# Tuning a nanobody against a single-stranded DNA-binding protein

The starting design was a nanobody (VHH) that sat across strand, loop and helix residues of its target, the single-stranded DNA-binding protein of an Actinomycetota bacterium.

Target sequence: MADNTITLVGNLTRDPELRFTANGRAVASFGIAVGRRYQVNGEWQEQTSYFNVTAWGDLGENAAASLSKGTRIVVTGRLEQREYTTREGDKRTAIDVIADELGPSPRR

Starting nanobody: QVQLQESGGGLVQAGGSLRLSCAASGSISGADRAGWYRQAPGKQREFVAISFRGSEYYAGSVKGRFTISRDNAKNTVYLQMNSLEPEDTAVYYCNVRIRGRDYWGQGTQVTVSA

This is the structural model for those sequences.
Amino acid sequence: MADNTITLVGNLTRDPELRFTANGRAVASFGIAVGRRYQVNGEWQEQTSYFNVTAWGDLGENAAASLSKGTRIVVTGRLEQREYTTREGDKRTAIDVIADELGPSPRR
Amino acid sequence: QVQLQESGGGLVQAGGSLRLSCAASGSISGADRAGWYRQAPGKQREFVAISFRGSEYYAGSVKGRFTISRDNAKNTVYLQMNSLEPEDTAVYYCNVRIRGRDYWGQGTQVTVSA
């Protein structure tokens, strides 16, 4: 089965939230802010996109131990769609980035 | 390589306290994670408390009642169990993870009578 892939470079929007499942498997969650600069009529503009990142197992434990809000990273992984139900009973969808690898981005 | 031995289990009345100890045969100062898990008869093993790089995590059913700690000098991991309930009855297992490898003890029985 073919998997999609994505690569993002950006800064954590918060410290990773570490949780453990009932059987003790680690999962870390955090956001990543991805900036993009471009010109409109010679003037520089900036746009920031935000993504939810989930890291499982050893990767998640290591992320929680080494990353913090503002850390600049490269993430590679896949996109997963999930459904959830609001308090009002409405079904909604969200897109999560499921990380395969995380690395520091020392460019800045 | 590393062997773990739990102690401190036993029979206790509801509302009572126990302190479990997990002695390691080698250094645990390099462990990224130390934890306690439990398994009741007919149920799957579940995590109870995990110490990970200075942070503590607890299962919802024990939060506020149980406290994990460790003493690296004695190579020992502890679980203080207060306000015990009959539902806490289980075999309790110690776990440490060192350089990606998990080590487990053989377990100690905790029985909480009504």
């Amino acid at each position: 089965m073919a998997d999609n892939t994505i690569t993002l470079v950006g800064n954590l929007t918060r410290d990773p939230e570490l949780r453990f499942t009932a059987n003790g498997r680690a999962v870390a969650s955090f956001g990543i802010a991805v900036g993009r600069r471009y010109q409109v009529n010679g003037e520089w503009q900036e746009q920031t996109s935000y993504f939810n990142v989930t890291a499982w197992g050893d990767l998640g434990e290591n992320a929680a131990a080494s990353l913090s809000k503002g850390t600049r990273i490269v993430v590679t992984g896949r996109l997963e769609q999930r459904e959830y139900t609001t308090r009002e009973g409405d079904k909604r969808t969200a897109i999560d980035v499921i990380a395969d690898e995380l690395g520091p981005s020392p460019r800045r | 390589q590393v062997q773990l031995q739990e102690s401190g289990g036993g029979l206790v009345q509801a509302g009572g306290s126990l302190r479990l100890s997990c002695a390691a045969s080698g250094s645990i100062s390099g462990a990224d994670r130390a934890g306690w898990y439990r398994q009741a008869p007919g149920k799957q093993r579940e995590f109870v408390a995990i110490s990970f790089r200075g942070s503590e995590y607890y299962a919802g059913s024990v939060k506020g009642r149980f406290t994990i700690s460790r003493d690296n000098a004695k190579n020992t991991v502890y679980l203080q169990m207060n306000s015990l309930e009959p539902e806490d009855t289980a075999v309790y297992y110690c776990n440490v993870r060192i350089r990606g490898r998990d080590y487990w003890g053989q377990g100690t029985q905790v029985t909480v009578s009504a």

Residues are numbered sequentially along each chain, without an antibody numbering scheme. All structures and changes in binding were computed, and none was checked by experiment.

On the hydrophobic side of the site, the target's strand residues Leu18 and Phe20 met Tyr57 of the nanobody's second binding loop, CDR2, whose Ile50 also touched Phe20. Framework Phe47 lay along target Phe20, Thr21 and Ala22, sharing a backbone hydrogen bond with Ala22. Also in CDR2, Phe52 reached target Leu18, Glu61, Ala64 and Ala65, and Arg53 rested against Ala65.

On the acidic, helical side, Arg97 of CDR3 formed salt bridges with target Asp58 and Glu61. Arg33 of CDR1 also paired with Glu61 and leaned on target Phe20.

Each mutant was built from and compared with the reference, meaning the best design up to that point.

## 1. A59F

The modelled interface improved with A59F in CDR2. Ala59 had made no steady contact, whereas the longer phenylalanine reached Ala22 in the target's loop. Covering that methyl group with a ring probably extended the nonpolar interface. This mutant became the reference.

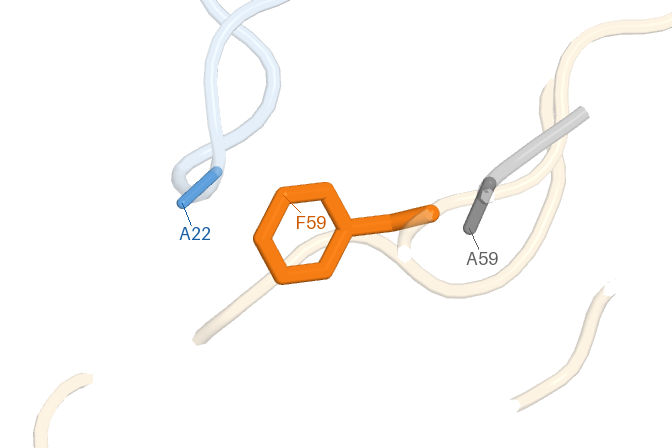
A59F beside target Ala22, with the old side chain in gray, the new one in orange and the target in blue. Dashes in these pictures mark polar contacts in a single prediction; the text goes by what most predictions agree on, which may be fewer bonds.

## 2. Y57N

Predicted affinity decreased sharply with Y57N in CDR2. Tyr57 had covered target Leu18 and Phe20, and without it the nanobody could not be placed reliably. Asparagine is short and polar, so it probably left these hydrophobic side chains poorly covered. Tyr57 stayed.

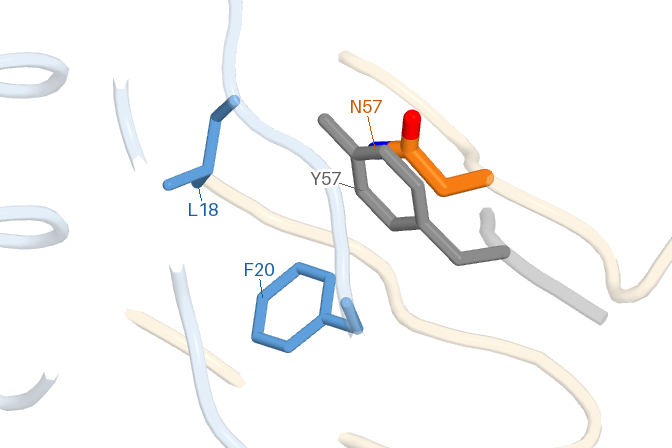
Y57N with target Leu18 and Phe20.

## 3. R33N, I50V and R97L

The combination of R33N, I50V and R97L underperformed badly in silico and was dropped. No dependable binding mode emerged. Neutral side chains could not supply the arginines' salt bridges to target Asp58 and Glu61, and valine offered target Phe20 less surface than isoleucine. This mutant alone could not show which loss mattered most.

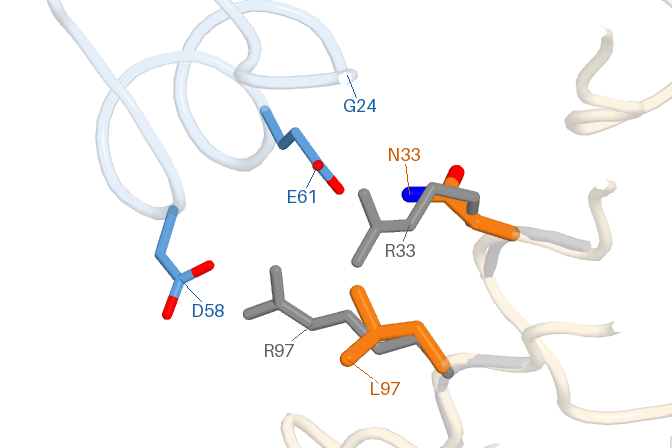
R33N and R97L laid onto the reference pose, near target Gly24, Asp58 and Glu61.

## 4. F59L

F59L was inferior by the score. Phe59 had touched target Ala22, but leucine found no lasting contact. Both residues are hydrophobic, which suggested that the ring's reach or flat shape was what counted. The reference kept Phe59.

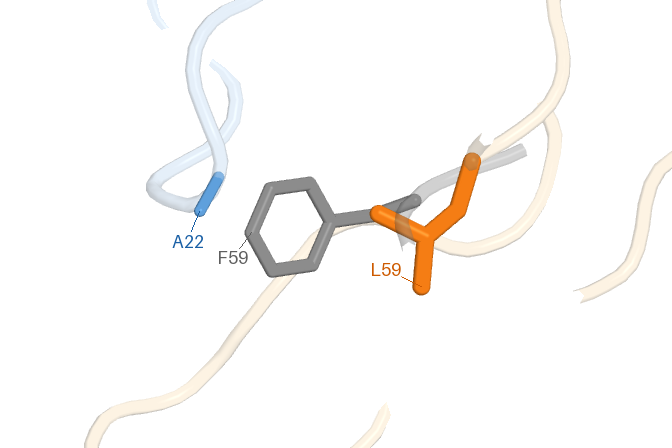
F59L next to target Ala22.

## 5. G30S

G30S, in CDR1, was predicted to be harmless, performing about as well as the reference. Neither glycine nor serine engaged the target steadily, so the added hydroxyl group apparently had little to gain or disturb. The substitution was not carried forward.

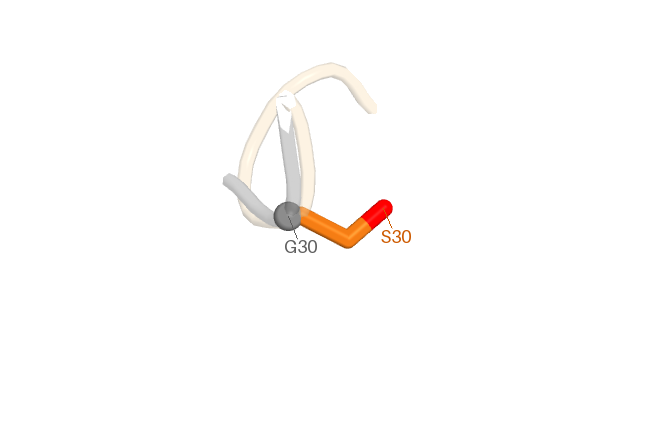
G30S, with no target residue near enough to be drawn.

## 6. R33G and R53G

Together, R33G and R53G were predicted to be very harmful, leaving the nanobody's position uncertain. Arg33 had lain against target Glu61 and paired with its charge, while Arg53 had touched target Ala65. Glycine has no side chain for either job and may also have loosened the loops. Both arginines stayed.

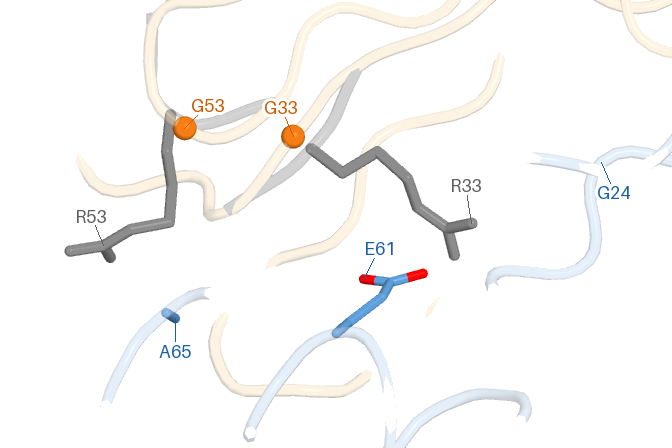
R33G and R53G laid onto the reference pose, with target Gly24, Glu61 and Ala65.

## 7. R33N, F52R and Y57R

With R33N, F52R and Y57R, predicted affinity fell steeply, and no convincing complex was obtained. In the reference, Arg33 had paired with target Glu61, Phe52 had touched Leu18 and Glu61, and Tyr57 had covered Leu18 and Phe20. The mutant gained net positive charge, but probably placed it over hydrophobic surface while giving up a useful salt bridge. It was discarded.

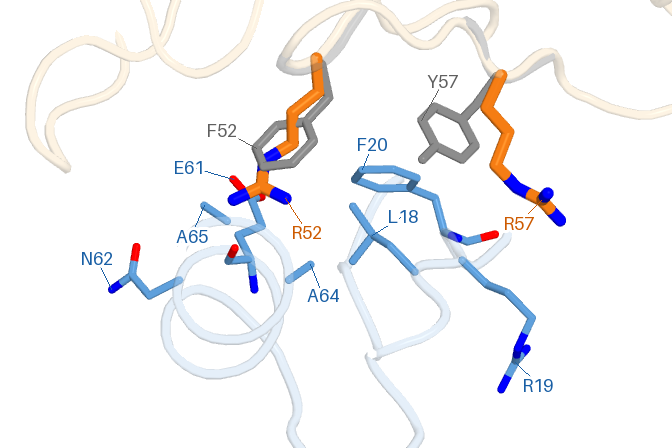
F52R and Y57R laid onto the reference pose, among target residues including Leu18, Phe20, Glu61 and Ala65.

## 8. R33W

R33W alone was far inferior by the score and was not kept. Arginine's salt bridge to target Glu61 was unavailable to a neutral tryptophan, and the mutant had no trustworthy placement. Lost charge was a likely cause, though the rigid, bulky ring may also have fitted poorly.

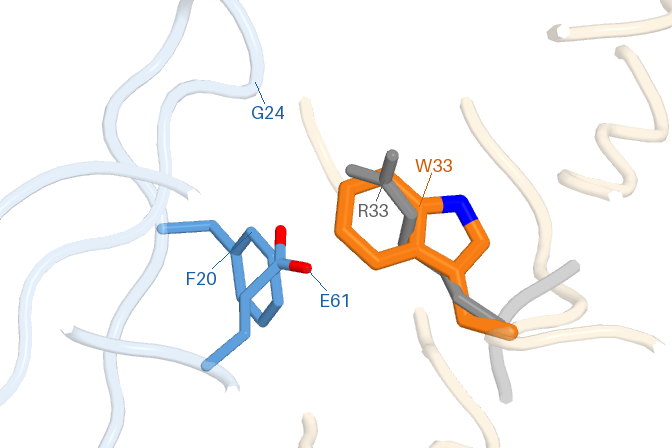
R33W with target Phe20, Gly24 and Glu61.

## 9. I50L and F59R

Pairing I50L with F59R made the modelled interface deteriorate severely, until its geometry was uncertain. Ile50 had met target Phe20, and Phe59 had met target Ala22. Leucine branches at a different carbon from isoleucine, and arginine brings charge where a ring had covered a methyl group. Either could have spoiled the fit, and neither was kept.

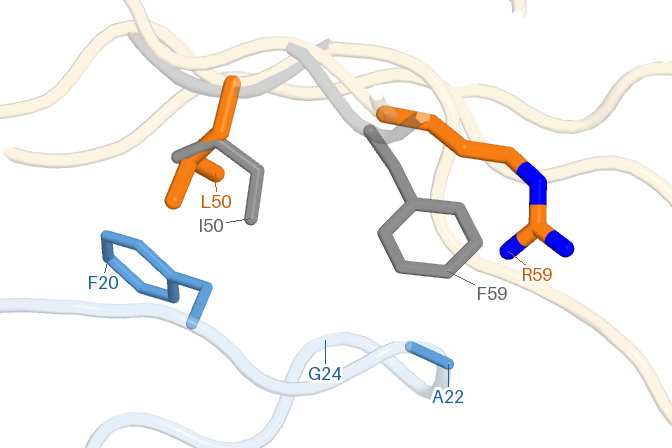
F59R and I50L laid onto the reference pose, near target Phe20, Ala22 and Gly24.

## 10. R33K, Y57L and F59V

A mutant carrying R33K, Y57L and F59V underperformed by a wide margin in silico, with no well-defined bound arrangement. Lysine preserved the charge that Arg33 had offered target Glu61. The other substitutions removed the rings over target Leu18, Phe20 and Ala22, making them the likelier culprits, although none was isolated here. The reference stood.

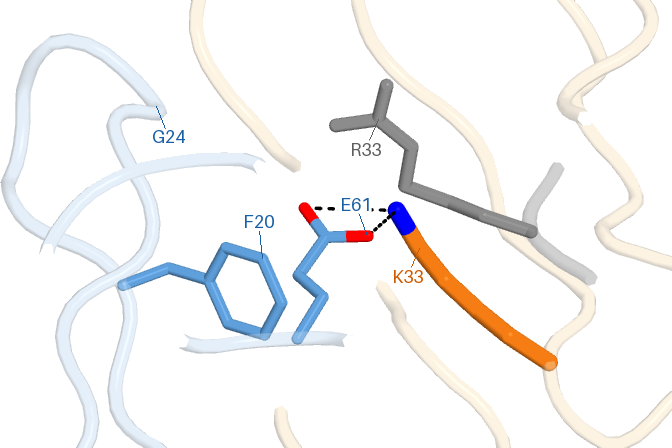
R33K with target Phe20, Gly24 and Glu61.

## 11. Y57K and F59K

Y57K with F59K was predicted to be strongly harmful and was rejected. The original rings had covered target Leu18, Phe20 and Ala22, whereas the lysines could not be assigned reliable contacts. These nonpolar target side chains offer no countercharge, so burying amino groups against them would probably be costly.

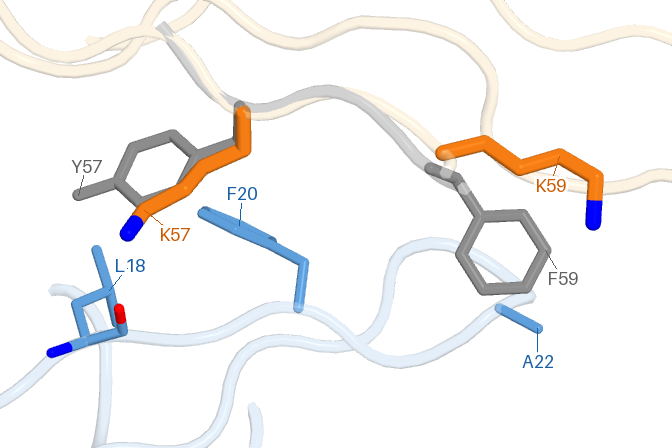
Y57K and F59K laid onto the reference pose, with target Leu18, Phe20 and Ala22.

## 12. R33N, R53M and R97N

Introducing R33N, R53M and R97N greatly decreased predicted affinity and left no credible pose. Methionine might have replaced Arg53's contact with target Ala65, but the asparagines lacked the length and charge with which Arg33 and Arg97 had engaged the target's acidic pair. That loss was a plausible explanation, and the reference was unchanged.

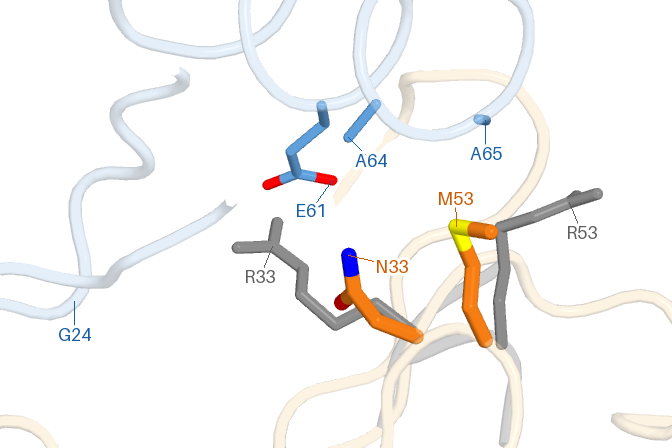
R53M and R33N laid onto the reference pose, near target Gly24, Glu61, Ala64 and Ala65.

## 13. I50V

On its own, I50V was far inferior by the score. Ile50 had rested against target Phe20, and trimming a single carbon left the nanobody without a reliable orientation. A close fit may matter here, but the contact alone did not explain so large an effect. Ile50 was retained.

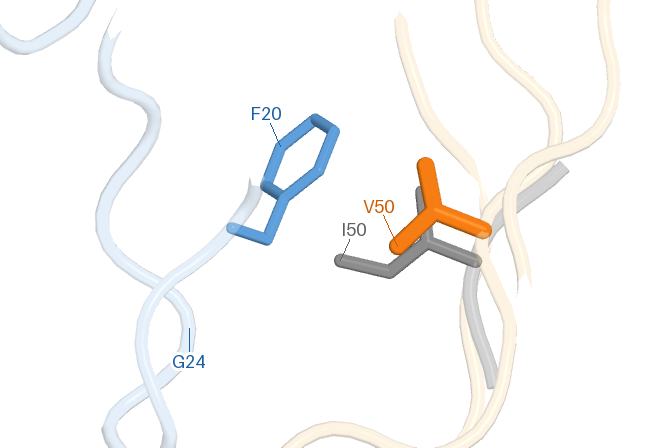
I50V beside target Phe20 and Gly24.

## 14. F52L and G100K

F52L in CDR2 together with G100K in CDR3 outperformed the reference in silico, and both were carried forward. Leu52 kept phenylalanine's contact with target Glu61 but lost Leu18, while position 100 had no steady partner before or after. Elsewhere, binder Asp32 came close to the like charge of Glu61, and binder Arg33 stopped lying against Glu61 while keeping the salt bridge.

These contacts did not explain the gain. Lys100 might have added long-range attraction to the acidic patch, but neither substitution was tested alone.

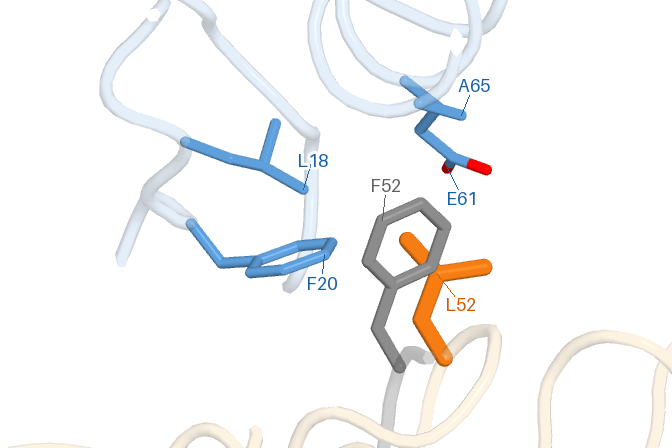
F52L with target Leu18, Phe20, Glu61 and Ala65.

## 15. I50V and Y57F

The modelled interface deteriorated with I50V and Y57F, and the nanobody shifted on the target. Val50 still touched target Phe20, while Phe57 kept Leu18 but lost Phe20. In the framework, Tyr37 gained contact with target Phe20 and Gly24, and Arg45 formed a hydrogen bond to the backbone of target Ala22. Binder Asp32 also no longer sat close to target Glu61.

Against this, binder Phe47 lost both its contact with target Thr21 and its backbone hydrogen bond to Ala22. The losses apparently outweighed the gains, and neither substitution was adopted.

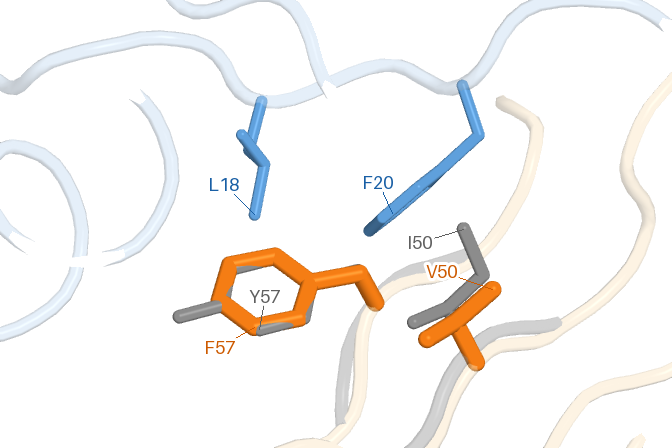
Y57F and I50V near target Leu18 and Phe20, with the old binder laid onto the new pose.

## 16. R33K, L52W and R97K

Predicted affinity increased with R33K, L52W and R97K, and this mutant became the reference. Where Leu52 had touched only target Glu61, tryptophan spread across Leu18, Phe20, Glu61, Ala64 and Ala65, spanning strand and helix.

Lys33 kept the salt bridge to Glu61 and lay against both Phe20 and Glu61, giving up a hydrogen bond that Arg33 had made to the backbone of target Gly24. Lys97 preserved the bridges to target Asp58 and Glu61. Binder Tyr37 gained contact with Gly24, and binder Asp32 was no longer close to Glu61. Broader coverage with the charge pairs intact was a reasonable explanation, though the credit belonged to the set.

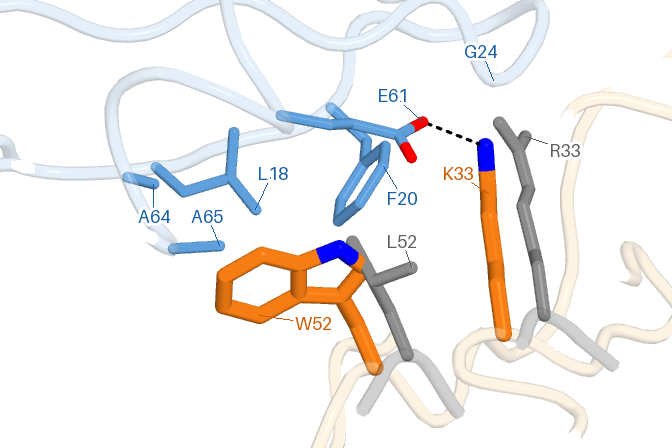
L52W and R33K with target Leu18, Phe20, Gly24, Glu61, Ala64 and Ala65.

## 17. K33Y

K33Y was predicted to be very harmful. Tyrosine maintained lysine's contact with target Phe20 but lost Glu61 altogether, salt bridge included. As with R33W, an aromatic ring seemed unable to stand in for a positive charge at this position. Lys33 stayed.

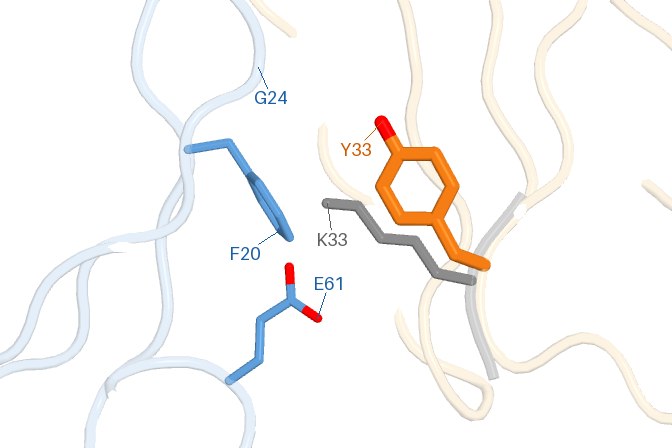
K33Y with target Phe20, Gly24 and Glu61.

## 18. K33E, Y57R and K97M

K33E, Y57R and K97M together underperformed heavily in silico, and the complex could not be modelled with confidence. Glutamate put a like charge where Lys33 had paired with target Glu61, and methionine could not reproduce Lys97's bridges to Asp58 and Glu61. Arginine replaced the ring covering target Leu18 and Phe20. Any of these may have contributed, and none was kept.

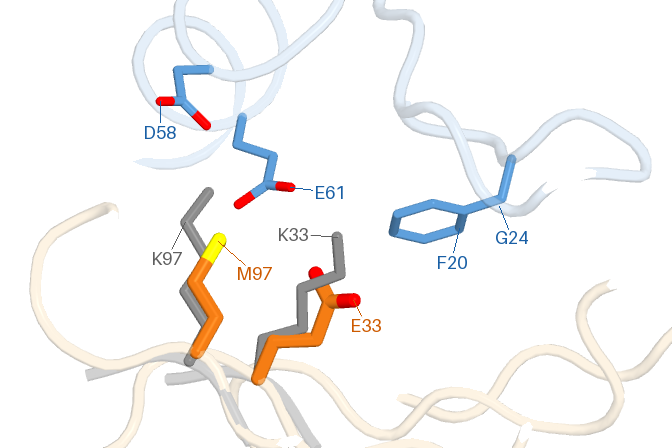
K33E and K97M laid onto the reference pose, near target Phe20, Gly24, Asp58 and Glu61.

## The final design and what this target wants

The best design was mutant 16, which differed from the start by R33K, F52W, A59F, R97K and G100K. It far outperformed the starting nanobody in silico, and its interface was predicted with moderate confidence.

Final nanobody: QVQLQESGGGLVQAGGSLRLSCAASGSISGADKAGWYRQAPGKQREFVAISWRGSEYYFGSVKGRFTISRDNAKNTVYLQMNSLEPEDTAVYYCNVKIRKRDYWGQGTQVTVSA

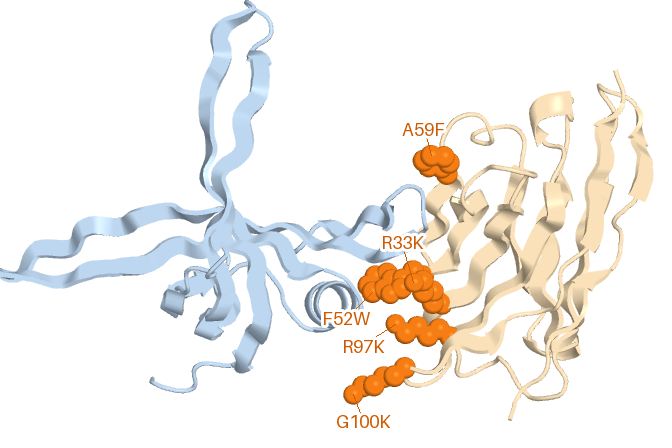
The whole final complex, with the target in pale blue, the binder in pale orange and the side chains that differ from the start as orange spheres.

The predictions favored broad, mostly aromatic cover for the target's Leu18, Phe20 and Ala22. On the binder, that meant tyrosine at 57, phenylalanine at 59 and isoleucine at 50, alongside framework Phe47, which was never varied. Position 52 accepted several hydrophobic side chains, with tryptophan reaching most widely across strand and helix.

They also favored long, positive side chains at binder positions 33 and 97, facing target Glu61 and Asp58. Both arginine and lysine formed the modelled salt bridges. The evidence was firmer at 33, since 97 was never changed alone, and the separate contributions of Arg53 and Lys100 remained unresolved.

The choices to avoid, by these predictions, were neutralizing or reversing the charges at 33 and 97, shortening Ile50, and replacing the rings at 57 and 59 with smaller or charged side chains.